A tyrosine sits between a valine and a glutamate in a strand near the end of the target, a bacterial nucleotidyltransferase domain-containing protein. The site takes in this strand and the helices and loops around it. The binder is a 126-residue nanobody whose starting sequence has no reliable modelled placement on the target.

Target sequence: MKKDKEDIQIQLEPTMLQEIIKRIRDFCPEKIILFGSYGYGKPTIDSDIDLLIIKNNVESKRKESVKIRKELRGFKKPFDIIVTTTQEFEFYSNKWINSVFAEAKRKGIVVYERA

Starting nanobody: EVQLVESGGGLVQAGDSLRLSCTASGRTFGYAAWAWFRQAPGKEREFVSVIKLILGTTDYADSVRGRFSISADSAKNTVYLQMNSLKPEDTAVYYCAVGRNRIDTDVRDPADYDHWGQGTQVTVSS

Modelled complex:
């Protein structure tokens, strides 16, 4: 293996990411953050596409994440979908510095914001 | 490494239009904020416009809002700045920049951008 192959990162195609975000917009997010290896790491072919979905209100975070994963099945990609509220995100991202919320806040890429 | 090349600058008269282009080469992984800044002689570099590529959302400095328009062609790795109704106070070197657009990113702050083009001169005469 040549030295440069280990430095080449697999990127999400911009048009695919746009379609993913478009599908998630129907769930009324305030913000969507791309985290994990696609956000700030070195993704491989087997890496999950890690998305944090921040909403002002949600009846059930678990049920909402299941619905979103079902909407994304057509992409034939492994997804890790975390749904949270604005209040919970603000609280945990500040309080628990090693949490997924804190990491997403520090390193994640904002790929959608409600205007 | 990302390299940015601007083009389209020149000398024009007040009221004229120009279109600037900025093309990226290399790996653009994670660079979701693409912006134009400008610097007039003796002044600090100031924010002009930004496009966030994923959904195409845009923002503008108040001094150019309504006159300038930023757009992107993702297939060509290119961002454009359409400058209409140019004024002598628009005279500056225009720089293209890319940044990662994290939650704590201030897209109007030059310090939050990782790569910069060489600049292209725009001169607007009376």
């Amino acid at each position: 293996m040549k030295k440069d192959k280990e430095d080449i990162q697999i990127q999400l195609e911009p048009t695919m990411l746009q379609e993913i975000i478009k599908r998630i917009r129907d769930f009324c997010p305030e913000k969507i953050i791309l985290f994990g290896s696609y956000g700030y790491g070195k993704p491989t072919i087997d890496s999950d596409i890690d998305l944090l979905i921040i909403k002002n209100n949600v009846e059930s975070k678990r049920k909402e994440s299941v619905k979103i994963r079902k909407e994304l099945r057509g992409f034939k990609k492994p997804f890790d979908i975390i749904v949270t509220t604005t209040q919970e995100f603000e609280f945990y991202s500040n309080k628990w510095i090693n949490s997924v919320f804190a990491e997403a806040k520090r390193k994640g890429i904002v790929v959608y914001e409600r205007a | 490494e990302v390299q940015l090349v601007e083009s389209g600058g020149g000398l024009v008269q007040a009221g004229d239009s120009l279109r600037l282009s900025c093309t990226a080469s290399g790996r653009t992984f994670g660079y979701a904020a693409w912006a134009w800044f400008r610097q007039a002689p003796g002044k600090e570099r100031e924010f002009v416009s930004v496009i966030k590529l994923i959904l195409g959302t845009t923002d503008y400095a108040d001094s150019v809002r309504g006159r300038f328009s930023i757009s992107a062609d993702s297939a060509k790795n290119t961002v454009y700045l359409q400058m209409n109704s140019l004024k002598p106070e628009d005279t500056a070197v225009y720089y293209c920049a890319v940044g990662r657009n994290r939650i704590d990113t201030d897209v109007r702050d030059p310090a939050d951008y990782d790569h910069w083009g060489q600049g292209t001169q725009v001169t607007v005469s009376s």

Every structure and binding outcome here is computed, not measured. Numbering runs sequentially along each chain, without an antibody scheme. All substitutions are in the binder's loops, CDR1 to CDR3, and each design is built on and compared with the running best.

Would Gly30→Val in CDR1 hurt the binder's predicted grip on the target?

Prediction: No, it would improve it. The model now places the binder, with Val30 grazing target Tyr38 and Ile109. Valine adds a small nonpolar surface and restricts the backbone more than glycine, and either may help. This design becomes the running best.

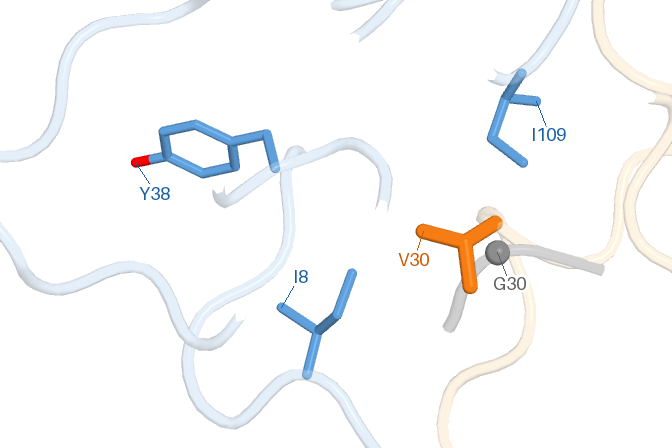
Gly30→Val near target Tyr38 and Ile109, with the old residue gray, the new one orange and the target blue. In every panel, a dashed line is a polar contact in that particular model; the text counts only contacts that most of the models share.

If we swap in Phe29→Ile, Leu55→Gln and Ile103→Val, does the modelled binder hold on any differently?

Prediction: Yes, it holds on far better. In CDR1, Phe29 lay against target Gln11, whereas Ile29 finds the nonpolar Leu12 and Leu17. In CDR2, Gln55 keeps leucine's contact with target Tyr112 and trades the one with Val111 for a hydrogen bond to the Glu113 backbone. In CDR3, Val103 stays on target Lys105 and exchanges Ile33 and Phe89 for Val110.

Binder Ile54 also gains target Gln18, while binder Lys52 loses its salt bridge to Glu113. No single substitution can take the credit, and all three are carried forward.

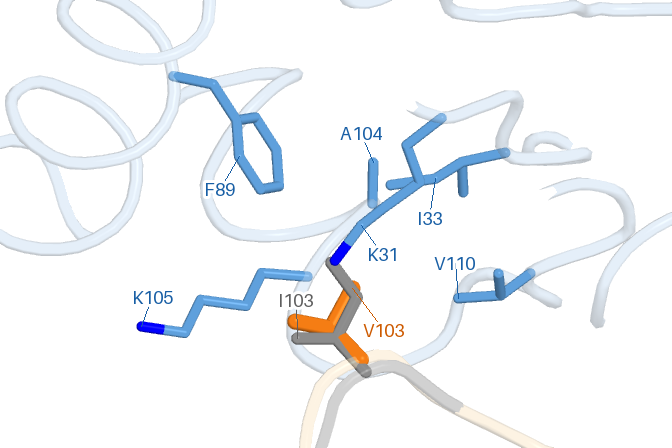
Ile103→Val with target Ile33, Phe89, Lys105 and Val110.

Do Arg27→Lys and Ile54→Leu push the predicted affinity up or down?

Prediction: Down, a long way. The binder no longer has a dependable placement. Arg27 formed a salt bridge with target Glu13, and Ile54 nestled among target Pro14, Leu17, Gln18 and Val111. Both replacements preserve the general chemistry, so shape may matter at one position or both.

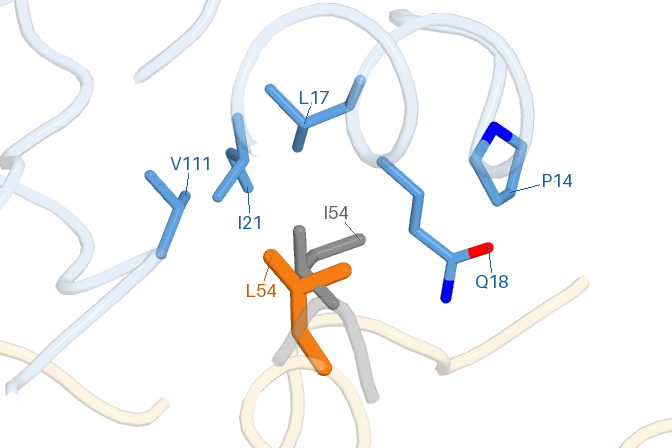
Ile54→Leu with target Pro14, Leu17, Gln18 and Val111.

Would Val30→Gly weaken the modelled grip?

Prediction: Yes, it would. In the running best, Val30 rests on target Gly39, while glycine only brushes Ile109. Binder Ile29 also loses target Leu17, and a new hydrogen bond from binder Arg100 to the Gly39 backbone does not compensate. Valine may be steadying its neighbor as well as making its own contact, and it stays.

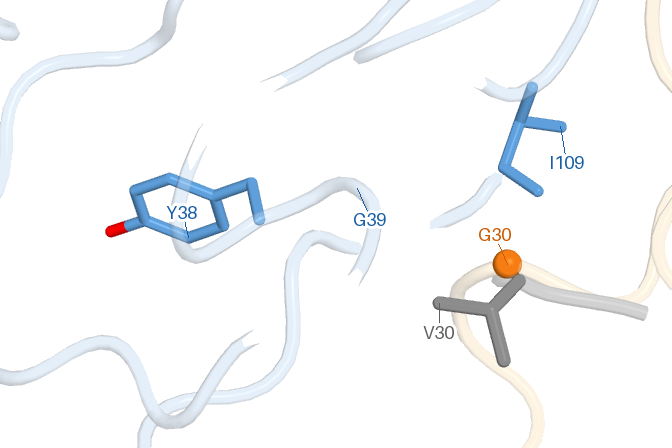
Val30→Gly with target Tyr38, Gly39 and Ile109.

With Ile54→Val and Asp104→Gly, does the predicted hold change?

Prediction: Yes, it becomes much weaker. The shorter Val54 keeps target Leu17, Gln18 and Val111 but exchanges Pro14 for Ile21. Asp104 only skimmed target Lys105, and glycine makes no lasting contact. A poorer fit at 54 or a floppier CDR3 could be responsible, and this design cannot separate them.

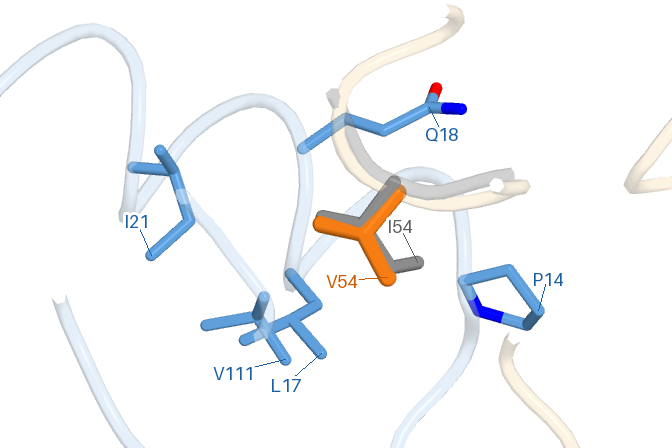
Ile54→Val with target Pro14, Leu17, Gln18, Ile21 and Val111.

Which way does Arg27→Trp move the predicted affinity?

Prediction: Sharply down. The model cannot settle on a position for the binder. Tryptophan has no charge to maintain the salt bridge to target Glu13, which may be an important anchor in this particular sequence.

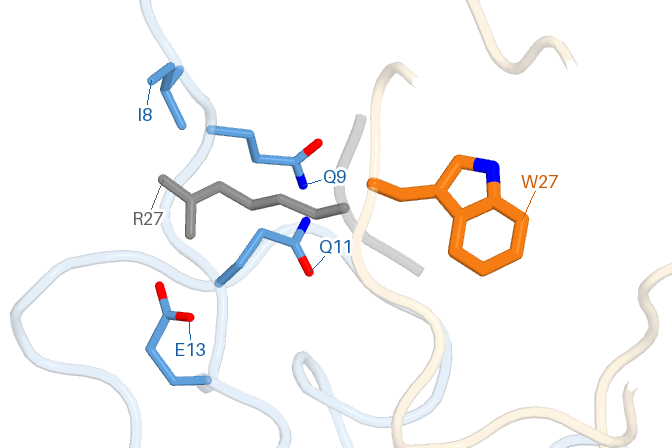
Arg27→Trp, overlaid on the earlier design's pose, near target Gln11 and Glu13.

Would Val30→Gly together with Gln55→Ile hurt the computed grip?

Prediction: Yes, badly. Gly30 gives up target Gly39 and just reaches Gln11. Ile55 lies along target Val110, Val111 and Glu113, but loses Tyr112 and cannot make glutamine's side-chain hydrogen bond. Binder Lys52 regains its salt bridge to Glu113, while binder Arg102 loses a hydrogen bond to the target's Arg106 backbone. The drop exceeds that of Val30→Gly alone, suggesting that isoleucine at 55 adds a cost.

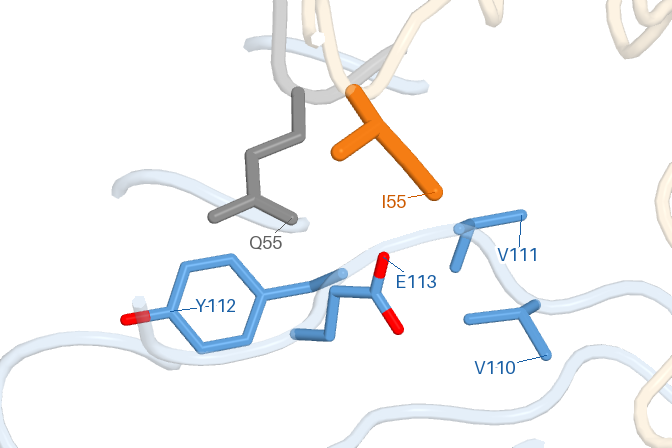
Gln55→Ile with target Val110, Val111, Tyr112 and Glu113.

If we swap in Lys52→Gln, does the modelled binder hold on any differently?

Prediction: Yes, it loses much of its hold. Lys52 in CDR2 makes only glancing contact with target Glu113, and Gln52 finds no consistent partner. Attraction between the opposite charges may contribute, but so small a contact change does not explain so large a fall.

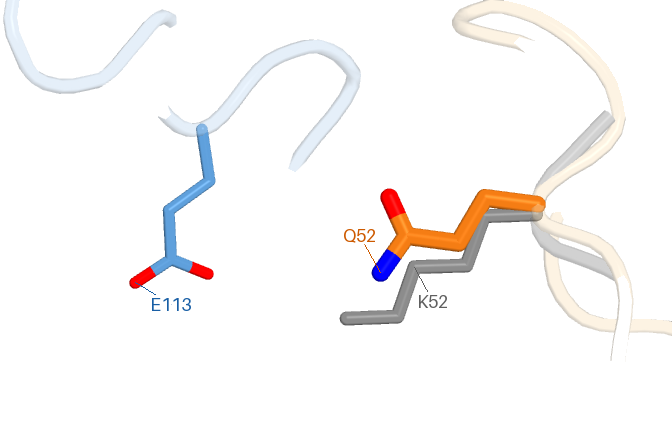
Lys52→Gln beside target Glu113.

Does Ile54→Trp raise or lower the predicted affinity?

Prediction: It lowers it greatly, and no convincing complex emerges. Ile54 fits between the target helix bearing Pro14, Leu17 and Gln18 and the strand bearing Val111. Tryptophan's rigid double ring is probably too bulky for that space.

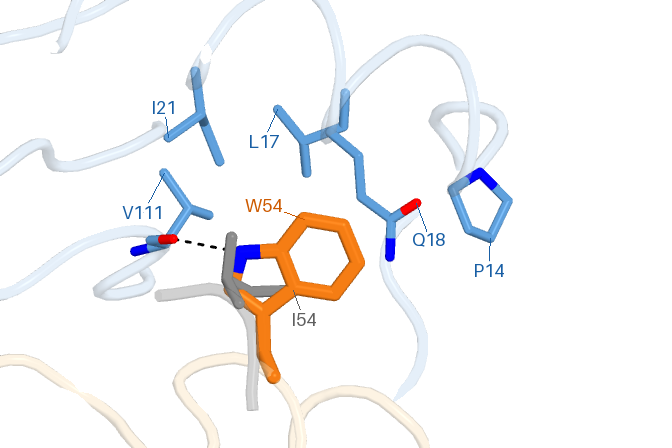
Ile54→Trp with target Pro14, Leu17, Gln18 and Val111.

Would Arg27→Trp combined with Ala32→Ile hurt the predicted grip?

Prediction: No, it would improve it. Trp27 forfeits the salt bridge to target Glu13 and lies against Pro14, a common pairing of aromatic and proline rings. Where Ala32 scarcely reached target Ile109, Ile32 presses on both Ile109 and Val111. Binder Ile54 gives up Val111, and binder Leu53 loses a backbone hydrogen bond to target Gln18.

Because Arg27→Trp alone fared so poorly, Ile32 makes the difference in this pairing, probably by covering the strand's nonpolar face. Whether tryptophan adds anything remains unknown. Both substitutions enter the running best.

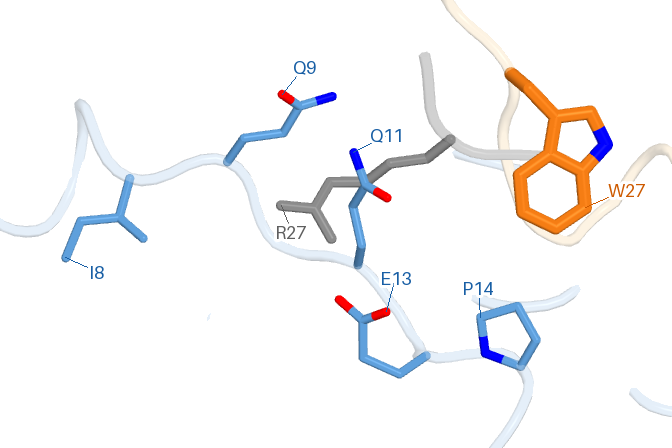
Arg27→Trp with target Gln11, Glu13 and Pro14.

With Val30→Ile and Ile32→Lys, is the modelled hold any different?

Prediction: Yes, it is far weaker, with no trustworthy placement left. Val30 sat against target Gly39 and Ile109, and Ile32 against Ile109 and Val111. Putting a charge on that nonpolar patch is a likely penalty, although the larger residue at 30 could also crowd the interface.

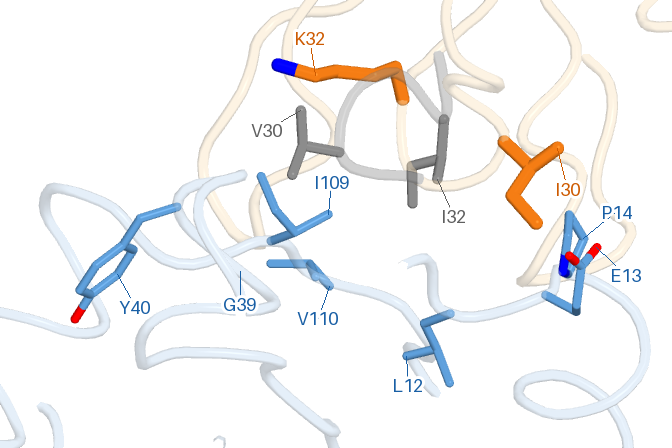
Val30→Ile and Ile32→Lys, overlaid on the earlier design's pose, near target Gly39 and Ile109.

Do Arg100→Lys and Asn101→Val in CDR3 push the predicted affinity up or down?

Prediction: Down. Lys100 leans on target Ile109 as arginine did. Asn101 bonds to the backbone of target Val110 through both its main chain and its side chain, and valine retains only the main-chain bond. The missing amide is a plausible cause, though the lysine may share the blame.

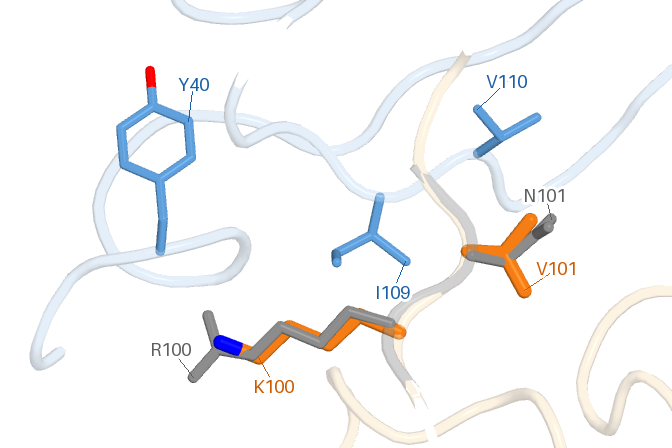
Arg100→Lys and Asn101→Val with target Ile109 and Val110.

Would Ile29→Ser and Gln55→Leu weaken the computed grip?

Prediction: Yes, greatly. Ile29 now covers target Pro14 and Leu17, whereas the small, polar serine touches Leu12 instead. Leu55 spreads over target Val111, Tyr112 and Glu113 without glutamine's hydrogen bond. In CDR3, Arg102 loses its bond to target Arg106 and Val103 loses its contact with target Phe89, so the disturbance appears to extend across the interface.

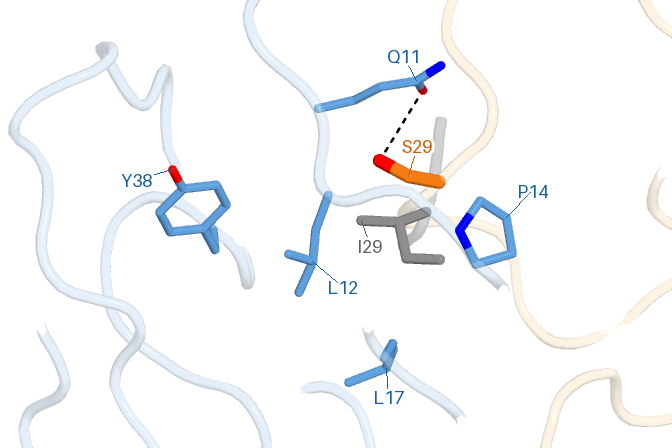
Ile29→Ser with target Leu12, Pro14 and Leu17.

If we swap in Ile29→Val, Gln55→Ala and Asn101→Leu, does the predicted hold change?

Prediction: Yes, it slips a long way. Val29 leaves target Pro14 and only grazes Leu12 and Leu17. Ala55 still meets target Tyr112, and Leu101 keeps the main-chain bond to target Val110 while adding nonpolar contact there. Neither can form its predecessor's side-chain hydrogen bond. Binder Leu53 recovers its bond to target Gln18, but the combined losses seem to outweigh it.

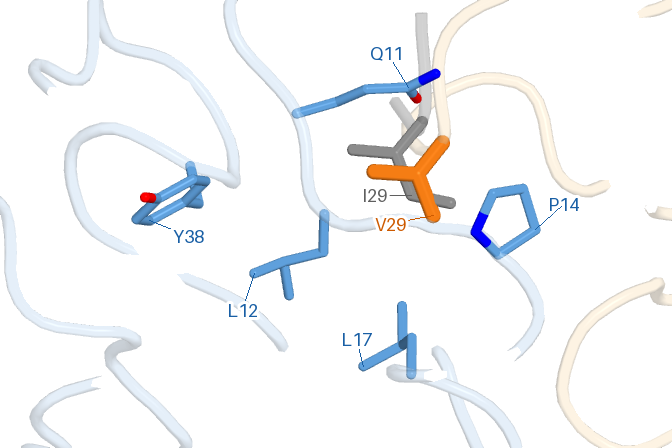
Ile29→Val with target Leu12, Pro14 and Leu17.

Which way do Ile32→Val, Arg100→Glu and Asn101→Ile move the predicted affinity?

Prediction: Steeply down. Val32 keeps target Ile109 but falls short of Val111. Glu100 still touches Ile109, with the charge reversed. Ile101 retains its main-chain bond to target Val110 and replaces the side-chain bond with nonpolar contact, while binder Arg102 loses its bond to target Arg106.

Binder Ile29, Leu53 and Ile54 pick up target Leu12, Gln18 and Val111, respectively. Those gains do not rescue the design, and the loss cannot be assigned to one substitution.

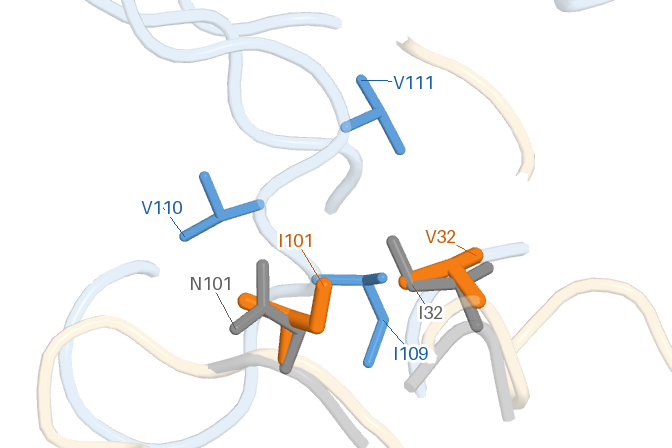
Ile32→Val and Asn101→Ile with target Ile109, Val110 and Val111.

Would Lys52→Gln hurt the predicted grip now that the running best carries Trp27 and Ile32?

Prediction: No, binding should hold about steady. Lysine only brushed target Glu113, and this time glutamine hydrogen-bonds to the backbone of target Val110 and Val111. Binder Ile29 gains target Leu12, and binder Leu53 gains Pro14 and a backbone bond to Gln18. These contacts may offset whatever lysine supplied, so a substitution's effect can depend on its surroundings. With no clear advantage for glutamine, Lys52 stays.

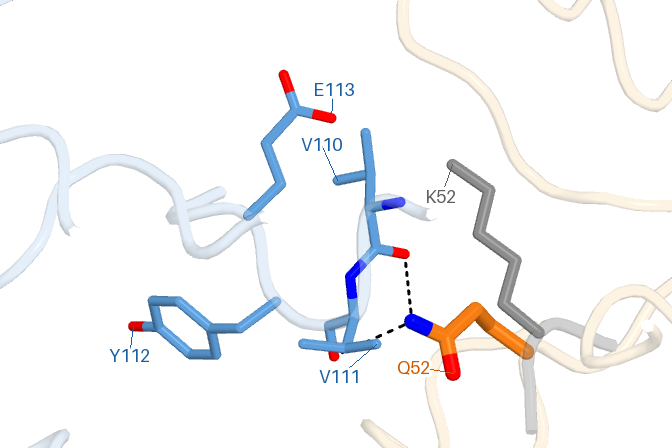
Lys52→Gln with target Val110, Val111 and Glu113.

If we swap in Ile32→Tyr, does the modelled binder hold on any differently?

Prediction: Yes, much less well. Tyrosine loses isoleucine's contacts with target Ile109 and Val111 and finds no stable alternative. Binder Val103 also leaves target Phe89, although binder Leu53 regains its bond to Gln18. The long, flat ring probably cannot settle where a compact branched side chain does.

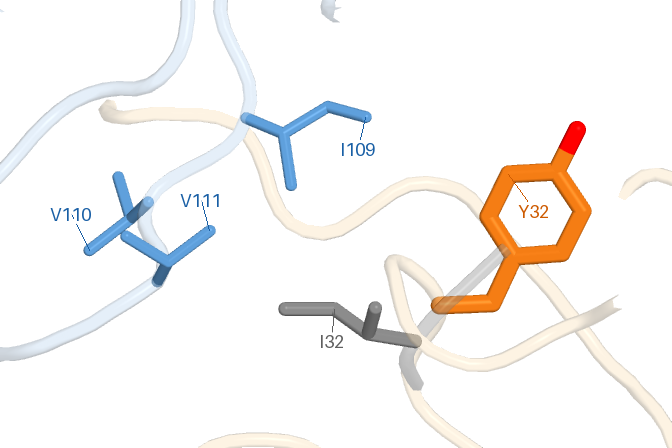
Ile32→Tyr with target Ile109, Val110 and Val111.

The best design overall carries Arg27→Trp, Phe29→Ile, Gly30→Val, Ala32→Ile, Leu55→Gln and Ile103→Val. It is predicted to bind far better than the starting nanobody, with a confidently modelled interface.

Final nanobody: EVQLVESGGGLVQAGDSLRLSCTASGWTIVYIAWAWFRQAPGKEREFVSVIKLIQGTTDYADSVRGRFSISADSAKNTVYLQMNSLKPEDTAVYYCAVGRNRVDTDVRDPADYDHWGQGTQVTVSS

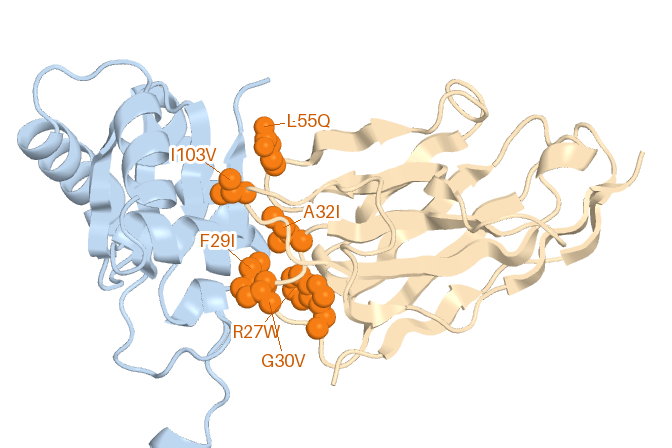
The final complex, with the target pale blue, the binder pale orange and side chains that differ from the start shown as orange spheres.

The predictions favor compact, branched nonpolar side chains in the middle of this interface. Binder Val30 and Ile32 cover target Gly39, Ile109 and Val111, while binder Ile29 and Ile54 meet the helix at Pro14 and Leu17. The single-substitution evidence is clearest at 30, 32 and 54. Binder Trp27 also rests on Pro14, but succeeds only alongside Ile32, and binder Val103 meets target Phe89 and Lys105.

Along the target's backbone, the predictions favor hydrogen-bonding partners: binder Asn101 for Val110, Gln55 for Glu113 and Arg102 for Arg106. Binder Arg100 adds contact with target Ile109. Every design that puts a nonpolar residue in place of Asn101 or Gln55 fares worse, though always in company with other substitutions.

The models argue against glycine at 30 and large aromatic rings at 32 or 54, and less conclusively against a charge at 32 or a smaller residue at 29. Positions 27 and 52 are best judged in the sequence that will actually carry them.